Designing an antibody Fv against an SseB N-terminal domain protein

The target is an SseB N-terminal domain-containing protein from Pseudomonadota, possibly one domain of a longer chain. The site combines a largely hydrophobic strand surface with neighboring loops and part of a helix.

Target sequence: MDEDQAKIIHALFSQPENIYSLLWWGDPEDNKINARSFIINGHDSIPIFAHESEAKSQIAGSGFEKDLVSVKPALLAAILQGMDYAILNPGGSRPIQFKTCAVAQYAENN

Starting Fv: VH: QVQLVQSGAEVKKPGASVKVSCKASGYSFLEHDIHWVRQAPGQGLEWMGWIFILFGTTNFAQIFQGRVTLTRDTSISTAYMDLNRLKSDDTAVYYCARLGGSSSSSSSGGMDVWGAGTTVTVSS VL: DIQMTQSPSSLSASVGDRVTITCQASQDIDKDLNWYQQQPGKAPKLLIYDATSLQTGVPSRFSGSGSGTDFTFTISSLQPEDIGTYYCQQMESPPTFGGGTKLEIK

Every complex here is a model, and every binding outcome is a prediction drawn from it, not a measurement. Numbering is sequential along each chain. Residues labeled heavy-chain or light-chain belong to the antibody, and all others to the target. The starting design is the current lead until a variant beats it.

Trial 1 is light-chain M91F in CDR-L3, where methionine only grazes N41, G42 and H43. Assuming the binder acquires this edit, the complex is predicted to be more stable. The phenylalanine packs on G42 and H43, and its backbone hydrogen-bonds to H43, although heavy-chain W50 loses a hydrogen bond to N41. A rigid ring probably covers this turn better than a flexible chain. This becomes the current lead.

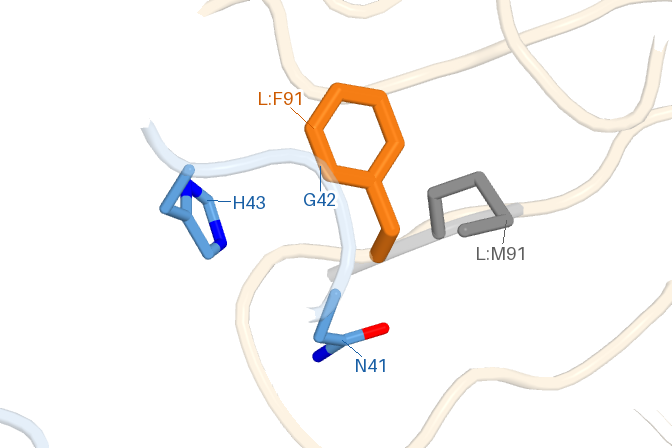
Light-chain M91F near N41, G42 and H43, with the old side chain gray, the new one orange and target residues blue. Throughout, dashed lines are the polar contacts of just the one model drawn; the text goes by what most predictions agree on, which may be fewer bonds.

Trial 2 is heavy-chain T57S in CDR-H2. The threonine hydrogen-bonds to the P90 backbone and packs on P90 and P95. The computed verdict is strongly detrimental, with no reliable pose. Serine keeps the hydroxyl, so the missing methyl group is the likely problem.

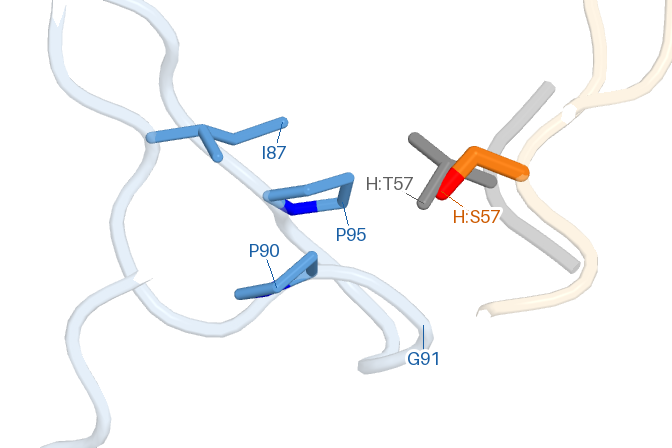
Heavy-chain T57S near I87, P90, G91 and P95.

Trial 3 is heavy-chain S107R, at a CDR-H3 serine that brushes I39. Given this edit, the model expects essentially unaltered binding. Arginine also just brushes I39, apparently finding no partner for its charge. The current lead stays.

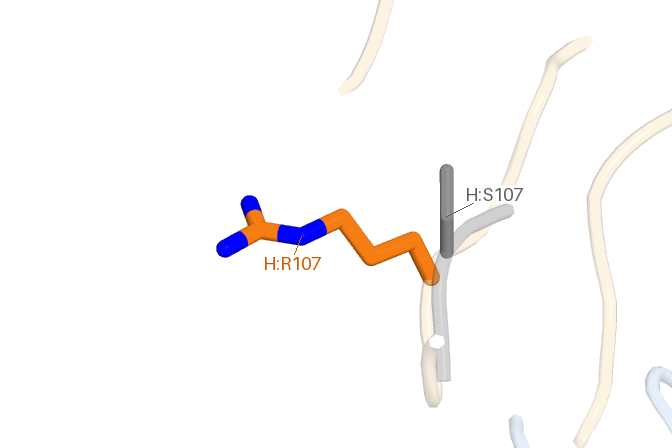
Heavy-chain S107R, with no target residue close enough to draw.

Trial 4 combines heavy-chain L54P, S103P and S106W. The CDR-H2 leucine packs on F38 and F64, the first serine hydrogen-bonds to the S37 backbone, and the second has no steady contact. For binding, the set is predicted to be very harmful. No dependable pose emerges. Two prolines could distort the loops, but no single edit can be blamed.

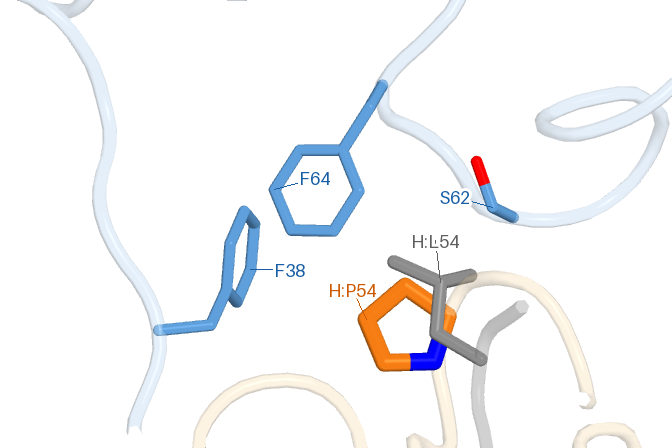
Heavy-chain L54P near F38, S62 and F64.

Trial 5 combines heavy-chain F52N, G100R and S107V. The CDR-H2 phenylalanine packs on F38 and I40, while the two CDR-H3 residues skim I39. Adding these edits should make binding far weaker, and the model cannot place the antibody confidently. Losing a ring from a greasy patch is a plausible cause, though it is not tested alone.

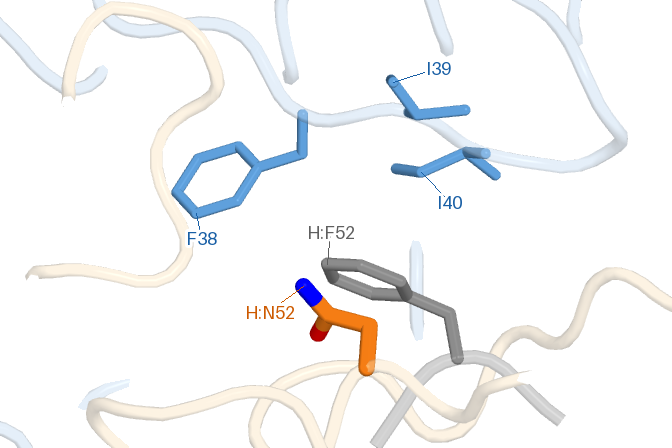
Heavy-chain F52N near F38, I39 and I40.

Trial 6 is heavy-chain F55N, at a CDR-H2 ring lying against F38, P47, F49 and P90. With this edit, the complex is predicted to be much less stable. There is no trustworthy pose, and a small polar amide is presumably a poor filler for this nonpolar pocket.

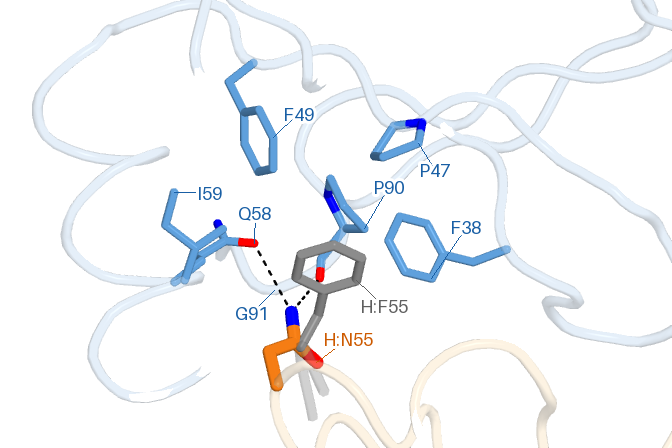
Heavy-chain F55N near F38, P47, F49 and P90.

Trial 7 is heavy-chain F55M, replacing the same ring in the same pocket. The computed verdict is strongly detrimental, again without a settled pose. Methionine is hydrophobic, so the pocket seems to need shape and rigidity too.

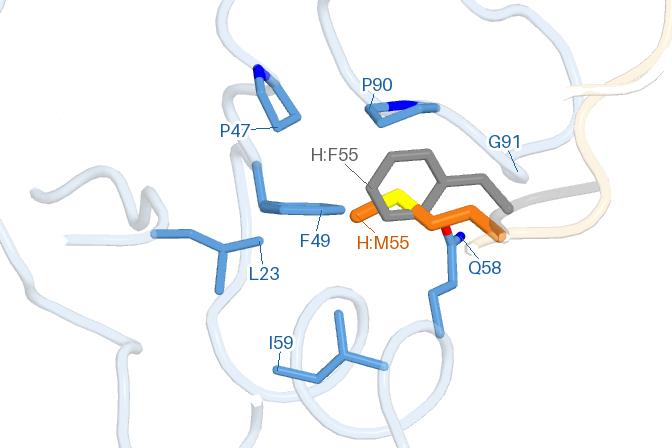
Heavy-chain F55M near P47, F49, I59 and P90.

Trial 8 is heavy-chain G100N, where glycine makes only glancing contact with I39. The model expects about the same binding. Asparagine touches I39 just as lightly, suggesting spare room but little to gain. The edit is not kept.

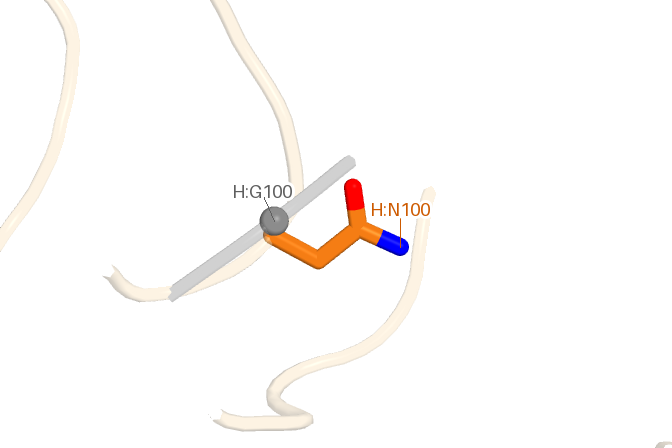
Heavy-chain G100N, with no target residue within drawing range.

Trial 9 is heavy-chain D33N in CDR-H1. The aspartate packs on I40 and hydrogen-bonds to the N41 backbone. The edit is predicted to be very harmful to binding, leaving no convincing pose. Since size hardly changes, the carboxylate probably matters, perhaps as the stronger acceptor for a backbone NH.

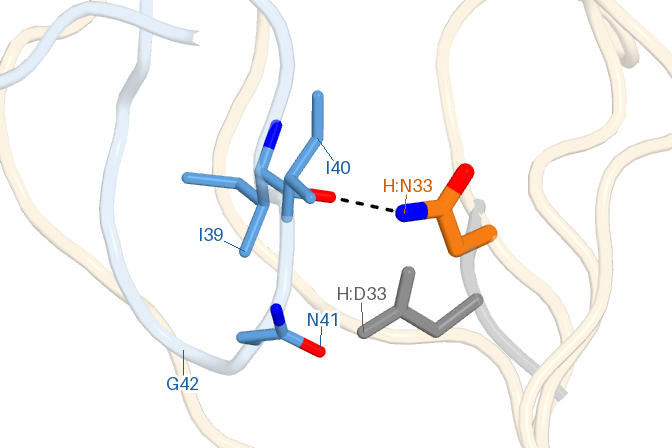
Heavy-chain D33N near I39, I40, N41 and G42.

Trial 10 is heavy-chain F55W, returning to the ring against F38, P47, F49 and P90. This edit should make binding far weaker. Tryptophan keeps F38, P47 and P90 and reaches I59 and G91, but loses F49. Heavy-chain L54 picks up S62, while heavy-chain E31 loses F64. The larger ring seems to sit differently and shift its neighbors. Together, the three substitutions suggest a pocket closely matched to phenylalanine.

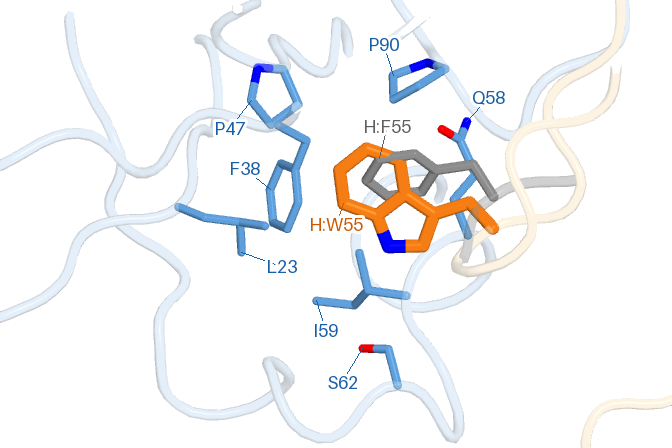
Heavy-chain F55W near F38, P47, I59 and P90.

Trial 11 is heavy-chain D33E, at the aspartate touching I40 and bonded to the N41 backbone. Assuming this edit, the modeled complex is more stable. Glutamate keeps the bond, and heavy-chain F55 gains contact with I40. However, the edited residue's own I40 packing goes, as does that of light-chain F91 on H43, and of heavy-chain L99 and light-chain P95 on N41. The contacts do not clearly explain the gain, though a longer acid may reach the backbone more comfortably. This becomes the current lead.

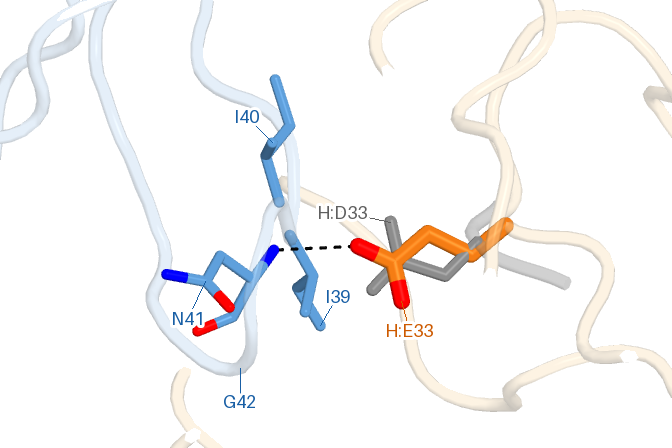
Heavy-chain D33E near I39, I40, N41 and G42.

Trial 12 combines heavy-chain E33A, T57L and S102L. The glutamate bonds to the N41 backbone, the threonine bonds to P90 and packs on P90 and P95, and the CDR-H3 serine grazes I39. The computed verdict is detrimental. Alanine has no steady contact, the leucine replacing threonine retains only P95, and the other still just grazes I39. Heavy-chain W50 also loses I40. Giving up the acid may contribute, but the effects cannot be separated.

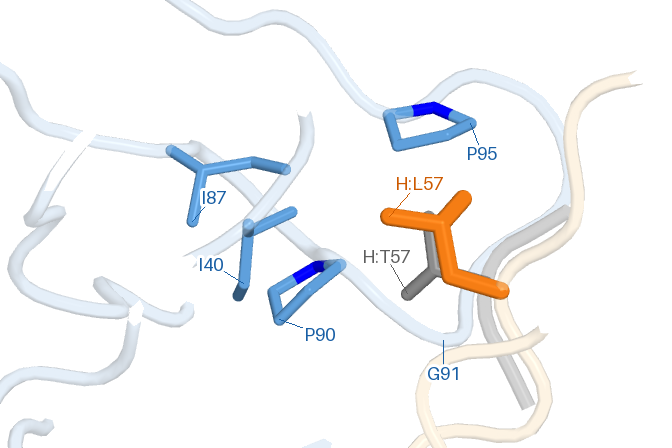
Heavy-chain T57L near I40, P90, G91 and P95.

Trial 13 is heavy-chain S103N, at the serine that packs on S37 and hydrogen-bonds to its backbone. Given this edit, the model expects little change in binding. Asparagine has no steady contact, so that bond appears dispensable. The current lead stays.

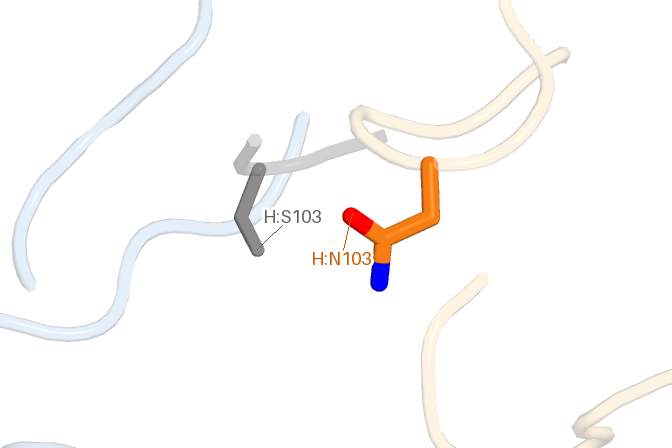
Heavy-chain S103N, with the old binder laid onto the new pose and no target residue near enough to draw.

Trial 14 is heavy-chain T57I, revisiting the threonine that bonds to P90 and packs on P90 and P95. For binding, it is predicted to be inconsequential. Isoleucine gives up the hydrogen bond and P95 but packs on I40 and P90, while heavy-chain F55 gains Q58. Set beside the serine result, this suggests that beta-branched bulk matters more than the hydroxyl. Threonine is retained.

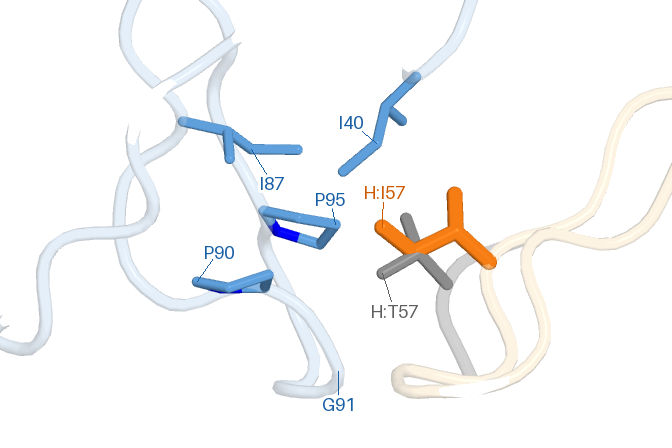
Heavy-chain T57I near I40, P90, G91 and P95.

Trial 15 combines heavy-chain L30I, S102I and S104D. The CDR-H1 leucine packs on S62, the first serine grazes I39, and the second has no steady contact. Adding these edits should make binding tighter. Heavy-chain I30 touches both S62 and F64, heavy-chain I102 packs on S37, F38, I39 and D44, and the aspartate makes no lasting contact. Broader packing is a reasonable explanation, although no edit is isolated. All three enter the current lead.

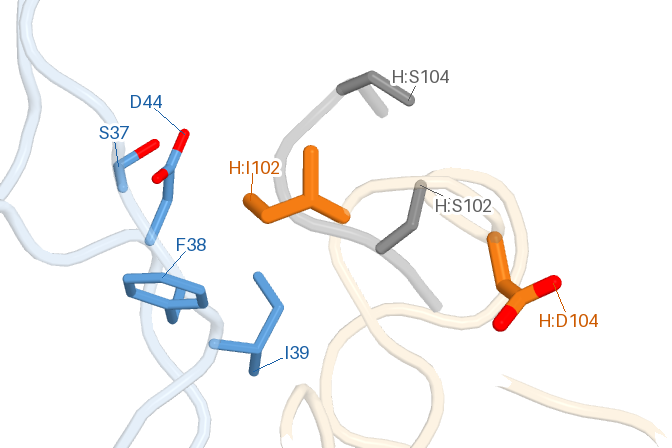
Heavy-chain S102I and S104D, shown with S37, F38, I39 and D44.

Trial 16 combines heavy-chain I30M and F55R with light-chain S93A. The isoleucine packs on S62 and F64, the phenylalanine sits among F38, I40, P47, F49 and P90, and the CDR-L3 serine hydrogen-bonds to N41. The complex is predicted to be much less stable, with no credible pose. A charge in the phenylalanine pocket is the natural suspect given earlier trials, but the other edits may contribute.

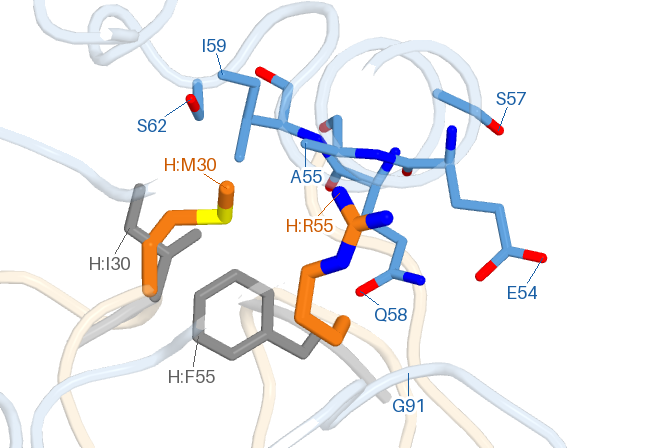
Heavy-chain F55R and I30M laid onto the earlier design's pose, shown with Q58, I59, S62 and G91.

Trial 17 is heavy-chain E31Y in CDR-H1, where glutamate packs on F38 and F64. The computed verdict is detrimental. Tyrosine touches the same two rings, so the contacts leave the drop unexplained. Glutamate stays.

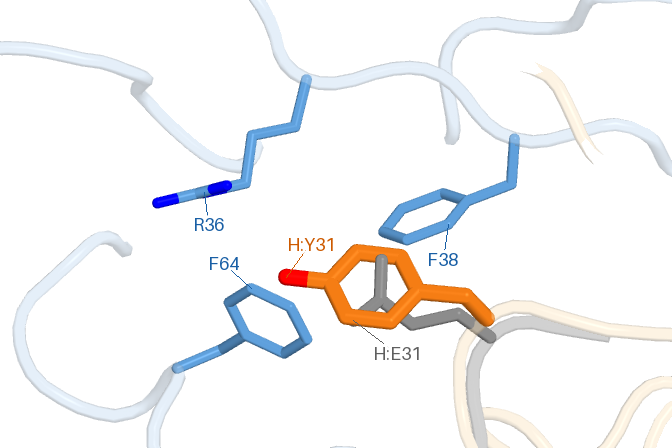
Heavy-chain E31Y near R36, F38 and F64.

The best design overall comes from trial 15 and carries light-chain M91F plus heavy-chain L30I, D33E, S102I and S104D. It has a confidently modeled interface and is predicted to bind far better than the start.

Final Fv: VH: QVQLVQSGAEVKKPGASVKVSCKASGYSFIEHEIHWVRQAPGQGLEWMGWIFILFGTTNFAQIFQGRVTLTRDTSISTAYMDLNRLKSDDTAVYYCARLGGISDSSSSGGMDVWGAGTTVTVSS VL: DIQMTQSPSSLSASVGDRVTITCQASQDIDKDLNWYQQQPGKAPKLLIYDATSLQTGVPSRFSGSGSGTDFTFTISSLQPEDIGTYYCQQFESPPTFGGGTKLEIK

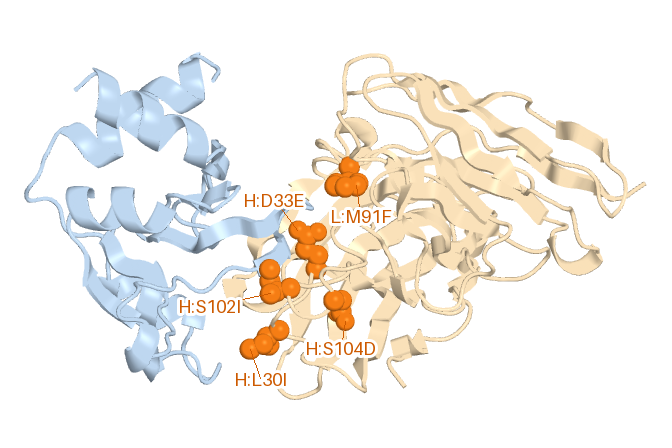
The final complex, with the target pale blue, the binder pale orange and side chains that differ from the start as orange spheres.

For this target, the predictions favor a hydrophobic core built around F38 and I40. Heavy-chain F55 fills the pocket they form with P47, F49 and P90, flanked by heavy-chain W50, F52 and L54. Heavy-chain position 57 favors threonine or isoleucine against P90. At the N41 turn, the models prefer an acid at heavy-chain 33, ideally glutamate, and phenylalanine at light-chain 91 against H43, with light-chain S93 supplying another hydrogen bond to N41. Isoleucines at heavy-chain 30 and 102 extend the packing toward F64 and I39, though they are supported only as part of a combination.

The predictions argue against replacing heavy-chain F55, even with another hydrophobic residue, and against neutralizing heavy-chain 33, shrinking heavy-chain 57 to serine or putting tyrosine at heavy-chain 31. Heavy-chain positions 100, 103 and 107 tolerate the single edits tried, with no predicted gain.